# Mutating a minibinder against a phage ABA sandwich protein

A tryptophan on one of the target's helices is the landmark of this site, lying beside a hydrophobic patch and the edge of a β-strand. The target is a phage ABA sandwich domain-containing protein from a viral metagenome, and the binder was a 69-residue miniprotein. All structures and outcomes here came from comparing computed models, not from measurements.

Target sequence: MEGRVNQEQIDLIATKVMGWKRQHACGIEWWADESFRIISDCEATGVIIDVDDFNPYECWGSAGMVWDKLVELGYRLLAQGITEGCMATWITEDSTDSTGICGGFTEAIAQAALKIAEGGVER

Starting binder: SFAREMGEAGANIMIERNLETREYELWVISPHLGNEWVKVAASKDMVEIQRGLERSLEMMKELHRRANQ

Computed backbone of the complex, before any changes:
């Protein structure tokens, strides 16, 4: 589990872009948002997704969650596919930035989120 | 990747989100489609965009194959 390809990058996207916290209970790890609260023995609020099920590099559903969050944060994204591969562009009111060429659309979306996370979330 | 396979069939691809409808839109441009951007799928669910891309790839491969006969 801990040895997934891109796990460090996935964790950074989850924490810095999605604003999630890793929670651990009953042998399960999941990503939770700031409304997380244990209600009873097996019931909590704020649980979003199992850590193992969140992978924006490979899973289109996860990439969609990331894209939705970036729109909420004020980014406009464009993903393009050409013969050489895929890339993503993110646009704010005063800047336009892009990934390099990636092997797929989900990777391009994830890479855009990673670059945003690495540049800081001080917006 | 789908982008490479679409490119080999003569097509370029664009995905963006329509902020009014809140749908992801899949757009394809190809000589086989009149060299104009054509919207081939729209959905609030990105998994449906993946499915639309798969359908478009199969269509573009067939059109490309016929054009080379």
């Amino acid at each position: 589990m801990e040895g997934r390809v891109n796990q460090e990058q996935i964790d950074l996207i989850a924490t810095k872009v999605m604003g999630w916290k890793r929670q651990h209970a009953c042998g399960i790890e999941w990503w939770a948002d700031e409304s997380f609260r244990i209600i009873s023995d097996c019931e909590a609020t704020g649980v979003i997704i199992d850590v193992d099920d969140f992978n924006p590099y490979e899973c289109w559903g996860s990439a969609g969650m990331v894209w939705d969050k970036l729109v909420e944060l004020g980014y406009r994204l464009l993903a393009q596919g050409i013969t050489e591969g895929c890339m993503a562009t993110w646009i704010t009111e005063d800047s336009t930035d892009s990934t390099g060429i990636c092997g797929g659309f989900t990777e391009a979306i994830a890479q855009a989120a990673l670059k945003i996370a690495e540049g800081g979330v001080e917006r | 990747s789908f982008a490479r396979e679409m490119g080999e069939a003569g097509a370029n691809i664009m995905i963006e989100r329509n902020l009014e409808t809140r749908e992801y839109e899949l757009w394809v441009i190809s000589p086989h489609l009149g060299n104009e951007w054509v919207k081939v799928a729209a959905s609030k669910d990105m998994v449906e965009i993946q499915r639309g891309l798969e359908r478009s790839l199969e269509m573009m491969k067939e059109l490309h194959r016929r054009a080379n006969q």

Below, residues numbered 60 or higher are the target's, and lower numbers are the binder's. The binder's first strand paired with the target at Ala79 and Gly81, while its second helix lay over that tryptophan, Trp60. Each mutant was made from the best design so far and compared with it.

## 1. G7H/I13Q/Y24V/Q50W

Gly7 grazed Thr83, Ile13 paired with Gly81 and touched Phe105, and Gln50 rested on Trp60. Tyr24 lay against Trp67 and hydrogen-bonded to Gly64 and Asp68.

This variant was a drop, predicted to bind far worse. It gave no reliable binding pose, so blame cannot be assigned, although valine cannot make tyrosine's side-chain hydrogen bonds.

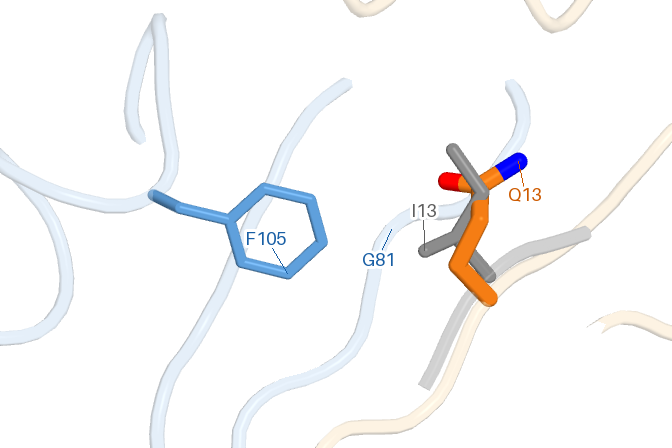
I13Q near Gly81 and Phe105, with the old side chain gray, the new one orange and target residues blue. Here and below, any dashes link polar atoms that lie close in one sampled model; the text follows the consensus of the predictions, so the two can differ.

## 2. R4N/M14L/R17N/L53R

Arg4 brushed Ile82 and Thr83, Met14 touched Leu78, and Leu53 met Trp60 and Phe105. Arg17 formed a salt bridge with Asp68 and leaned on Val71.

The predicted binding outcome was a loss. Asn17 traded its old partners for Trp67, and Arg53 lost Trp60. Placing a charge beside those aromatic rings may have contributed.

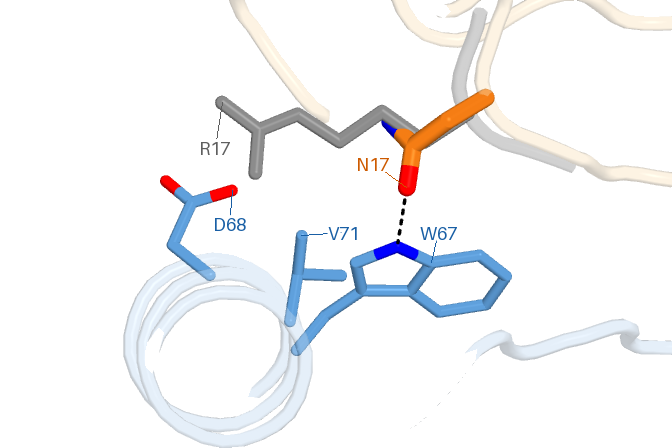
R17N with Trp67, Asp68 and Val71.

## 3. I15W

Ile15 sat among Trp60, Trp67 and Phe105, its backbone hydrogen-bonded to Ala79.

Predicted recognition of the target was far poorer, and the model found no dependable pose. An indole is probably too large for this space, and crowding here could also pry the paired strands apart.

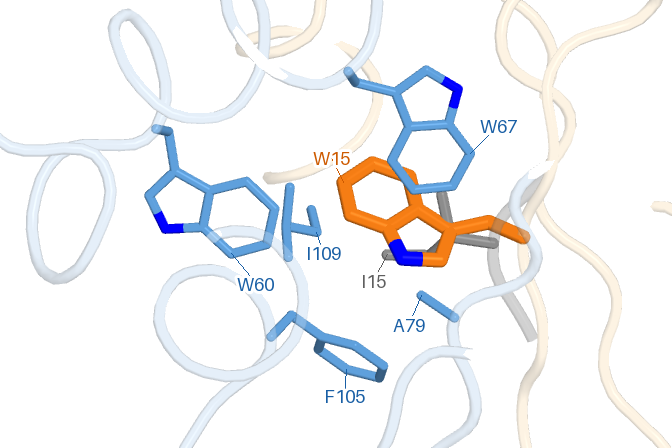
I15W with Trp60, Trp67, Ala79, Phe105 and Ile109.

## 4. G7Y/I13V/L19Y/M46I

Gly7 and Leu19 skimmed Thr83 and Val71, respectively. Ile13 met Gly81 and Phe105, while Met46 covered Trp60, Gly64 and Trp67.

This one was a drop, with weaker predicted binding. Yet Tyr7 settled on Thr83, Tyr19 reached Val71 and Arg76, and Val13 and Ile46 kept their partners. The contacts do not explain the loss.

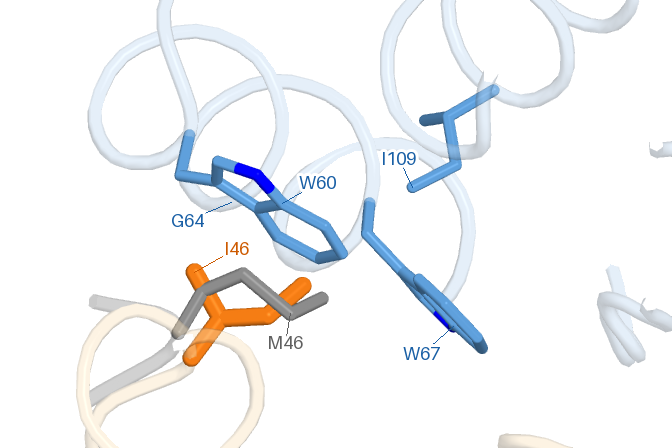
M46I with Trp60, Gly64, Trp67 and Ile109.

## 5. R4M

Arg4, on the first helix, only brushed Ile82 and Thr83.

The computed outcome was a wash. Met4 stayed marginal, now also grazing Gly85, and Asn12 gained contact with Ile82. The charge at position 4 apparently mattered little.

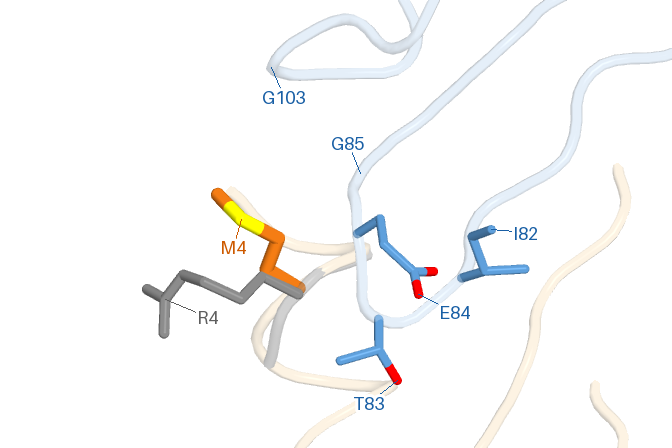
R4M near Ile82, Thr83, Glu84, Gly85 and Gly103.

## 6. G7K/N12E/M14L/Q50E

Gly7 was at the fringe by Thr83, as was Asn12 by Gly81 and Ile82. Met14 touched Leu78, and Gln50 touched Trp60.

Predicted recognition was intact. Glu12 lay against Ile82, while Leu14 and Glu50 kept their partners. Phe2 gained Phe105 as Ala3 lost Gly81. These positions seem tolerant, though opposing effects could have cancelled.

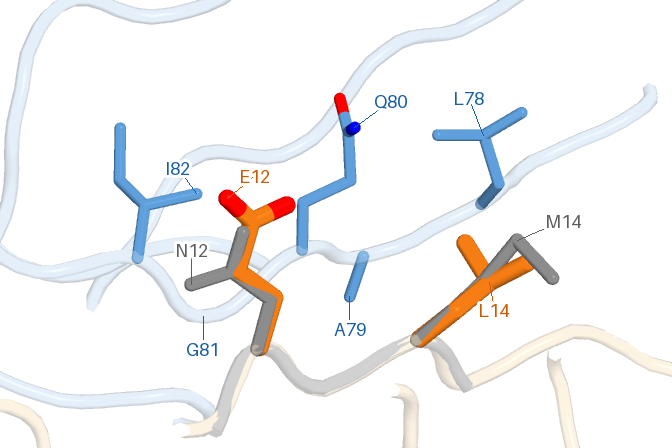
M14L and N12E along the target's Leu78 to Ile82.

## 7. I15M/Y24G/V47E/L53Y

Ile15 filled the aromatic patch, and Tyr24 engaged Gly64, Trp67 and Asp68. Val47 grazed Gly61, while Leu53 touched Trp60 and Phe105.

The variant was a drop, modelled as binding far worse. Met15 and Tyr53 kept their partners, and Tyr53 added a hydrogen bond to the Thr83 backbone, but Gly24 and Glu47 made no lasting contact. Losing Tyr24's ring and hydroxyl is a likely cause, especially as glycine also tends to destabilize strands.

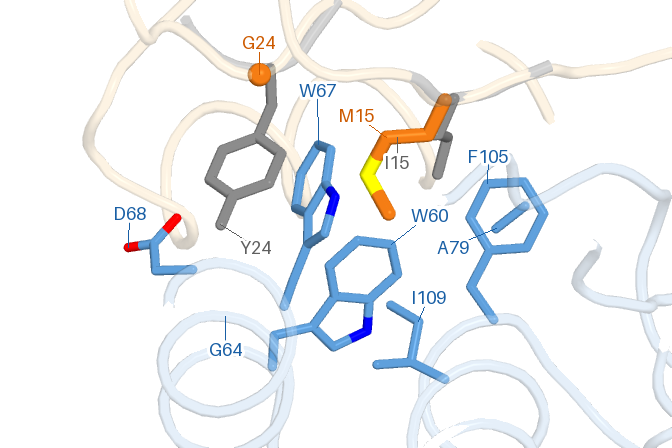
I15M and Y24G with Trp60, Gly64, Trp67, Asp68, Ala79, Phe105 and Ile109.

## 8. R4K

Arg4 was still at the rim, just reaching Ile82 and Thr83.

Predicted binding came out level. Lysine kept the charge and the same faint contacts, again suggesting an undemanding position.

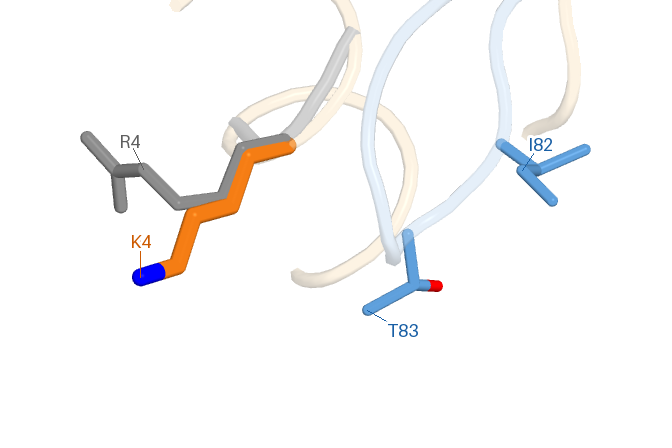
R4K beside Ile82 and Thr83.

## 9. I15F/E16Y/R17F/Q50W

Ile15 occupied the aromatic patch, and Gln50 lay on Trp60. Glu16 and Arg17 formed salt bridges with Arg76 and Asp68, respectively.

Modelled recognition was far poorer, with no trustworthy pose. Phe15 may have crowded the patch as tryptophan seemed to, but the mutant also removed both salt bridges and added three other rings.

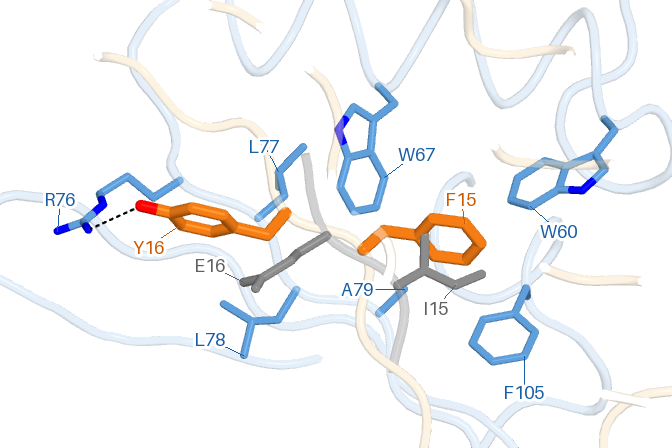
I15F and E16Y with Trp60, Trp67, Arg76 to Ala79 and Phe105.

## 10. I13T

Ile13 paired with Gly81 through its backbone and touched Phe105 with its side chain.

This was a keeper, predicted to bind better, and it became the best design so far. Thr13 gave up Phe105 but kept the pairing and added a hydrogen bond to the Gly81 backbone. Asn12 also gained Ile82, and Val47 gained Trp60. Threonine probably suits a strand edge because it retains β-branching while offering a hydroxyl to exposed backbone.

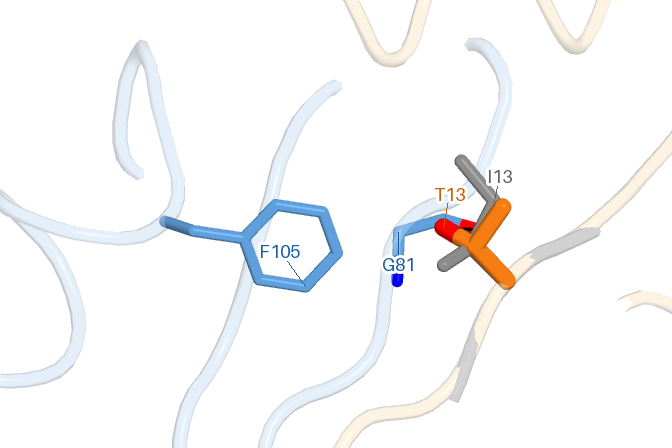
I13T with Gly81 and Phe105.

## 11. E8L

In the I13T design, Glu8 made only glancing contact with Thr83.

The predicted outcome was neither gain nor loss. Leu8 remained equally peripheral, presumably with little surface to bury against.

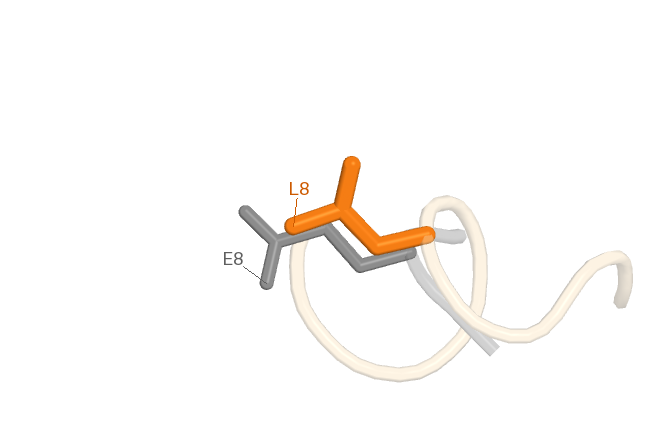
E8L, with no target residue near enough to draw.

## 12. M6F/T13E/I15V/E36R

Met6 and Glu36 had no stable target partners. Thr13 hydrogen-bonded to Gly81, and Ile15 touched Trp60, Trp67 and Phe105.

Predicted recognition was poorer. Phe6 reached Ile91 and Thr96, but Glu13 lacked threonine's extra hydrogen bond, and Val15 fell short of Trp60. Ala3 and Asn12 also lost contacts. A looser fit along the paired strand may have outweighed the additions.

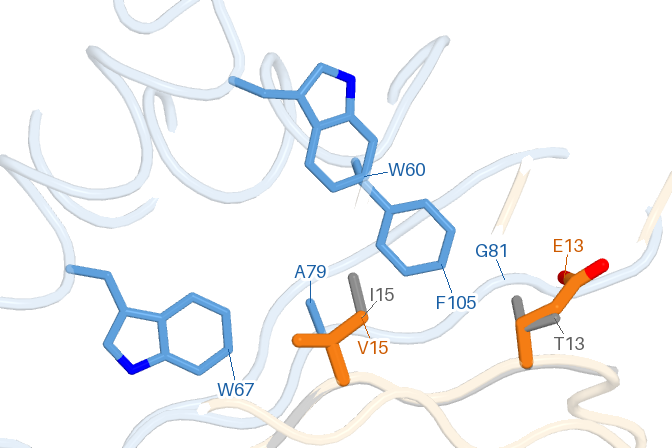
I15V and T13E with Trp60, Trp67, Ala79, Gly81 and Phe105.

## 13. S1T/A3I/I15V/V47M

Ser1 made a backbone hydrogen bond with Gly103, and Ala3 nestled against Gly81 and Gly85. Ile15 and Val47 both touched Trp60.

This variant was a drop, with far weaker predicted binding. Thr1 lost the hydrogen bond, and Val15 again missed Trp60, which Met47 retained. Ile3 spread onto Ile82, Cys86 and Phe105, possibly wedging into a spot better suited to alanine.

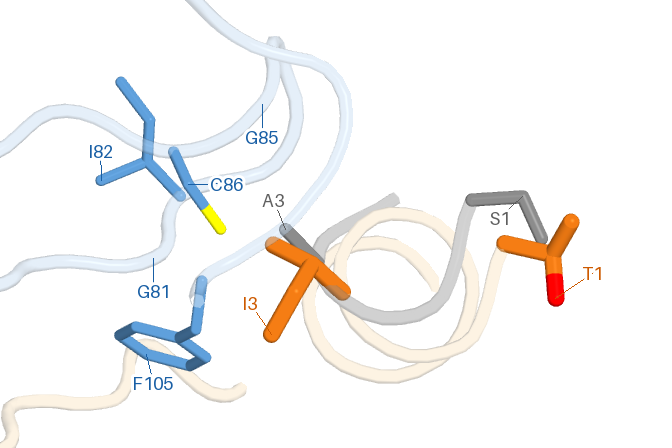
A3I and S1T with Gly81, Ile82, Gly85, Cys86 and Phe105.

## 14. A3E/E8N/E16F/Q50L

Ala3 sat against Gly81 and Gly85, and Glu8 grazed Thr83. Glu16 had formed the salt bridge with Arg76, and Gln50 touched Trp60.

The computed outcome was a large loss. Glu3 shifted to Cys86, Gly104 and Phe105, while Phe16 lay on Leu78 and could form no salt bridge. Leu50 kept Trp60. Extra bulk at position 3 is again a suspect, here with a charge in nonpolar surroundings.

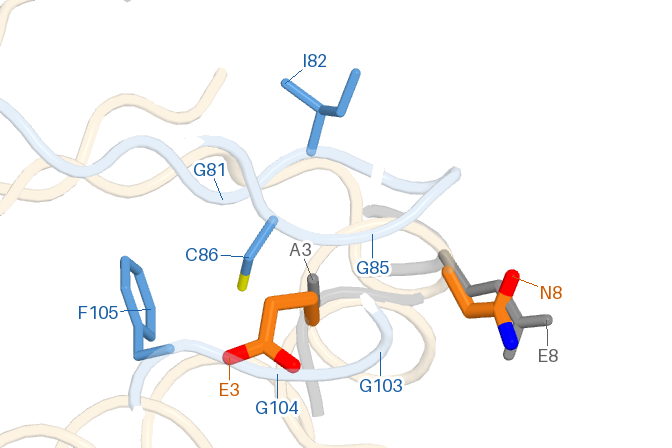
A3E and E8N with Gly81, Ile82, Gly85, Cys86 and Gly103 to Phe105.

## 15. M6F/N12E/R17Y/Q50K

Met6 had no regular partner, Asn12 touched Ile82, and Gln50 touched Trp60. Arg17 paired with Asp68 and leaned on Val71.

Predicted recognition was better, so all four mutations joined I13T in the best design so far. Tyr17 exchanged the salt bridge for contact with Trp67 while keeping Val71. Glu12 and Lys50 kept their partners, Phe6 found none, and Phe2 gained Trp60. A ring covering Trp67 and Val71 plausibly offered more than an exposed ion pair, but no mutant isolated it.

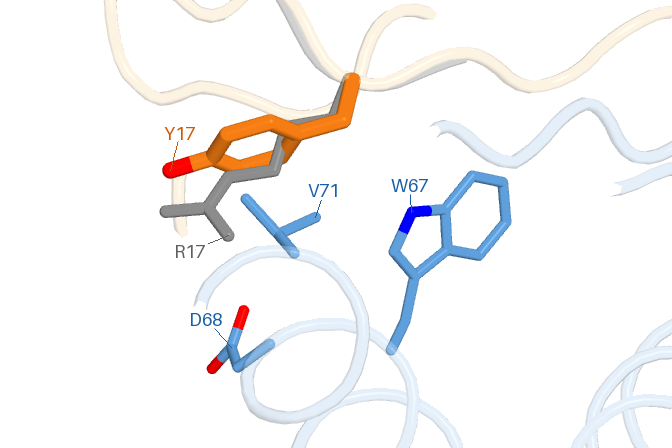
R17Y with Trp67, Asp68 and Val71.

## 16. E12R/T13A/I15L/L19R

Glu12 touched Ile82, and Leu19 skimmed Val71. Thr13 now showed only its backbone pairing with Gly81, while Ile15 still met all three aromatics.

This was a drop, predicted to bind worse. Ala13 kept the pairing, but Leu15 lost Trp60, and Tyr24 lost a hydrogen bond to the Asp68 backbone. Arg19 bonded to the Tyr75 backbone while approaching the like-charged Arg76. Poorer fit and repulsion may both have contributed.

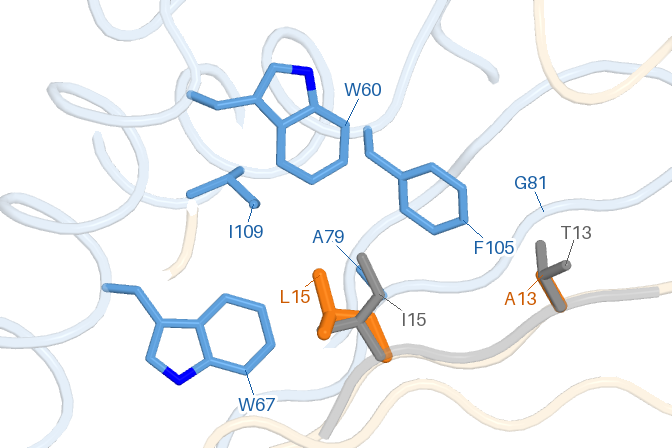
I15L and T13A with Trp60, Trp67, Ala79, Gly81, Phe105 and Ile109.

## What this target wants

The best design overall carried M6F/N12E/I13T/R17Y/Q50K. It had a confidently modelled interface and was predicted to bind far better than the start.

Final binder: SFAREFGEAGAETMIEYNLETREYELWVISPHLGNEWVKVAASKDMVEIKRGLERSLEMMKELHRRANQ

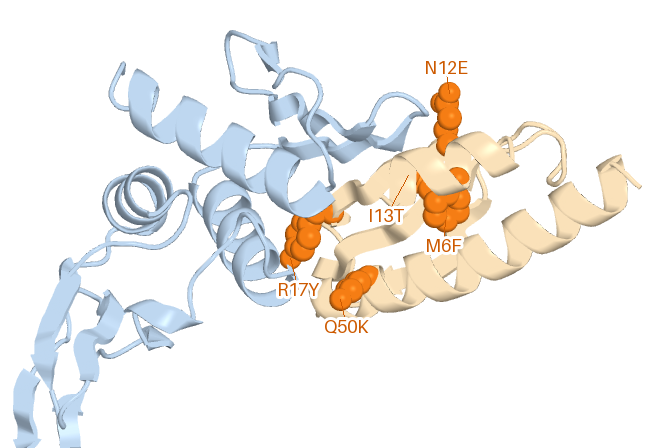
The final complex, with the target pale blue, the binder pale orange and the mutated side chains as orange spheres.

The predictions favor a binder strand paired with Ala79 and Gly81, with threonine at position 13 and isoleucine at 15, where it reaches Trp60, Trp67 and Phe105. Every mutant that replaced Ile15 fared worse, although only tryptophan was tried alone.

Around that core, they favor Tyr24 for its ring and its hydrogen bonds to Gly64 and Asp68, with hydrophobic Met46 and Leu53 covering Trp60. Tyrosine appears to suit position 17, and a small residue position 3, though both inferences rest on combined mutations. Positions 4 and 8 tolerated the changes tried, and 12 and 50 accommodated charge.

The clearest thing to avoid is a bulky ring at 15. Stripping Tyr24, enlarging Ala3 and putting positive charge near Arg76 also accompanied predicted losses.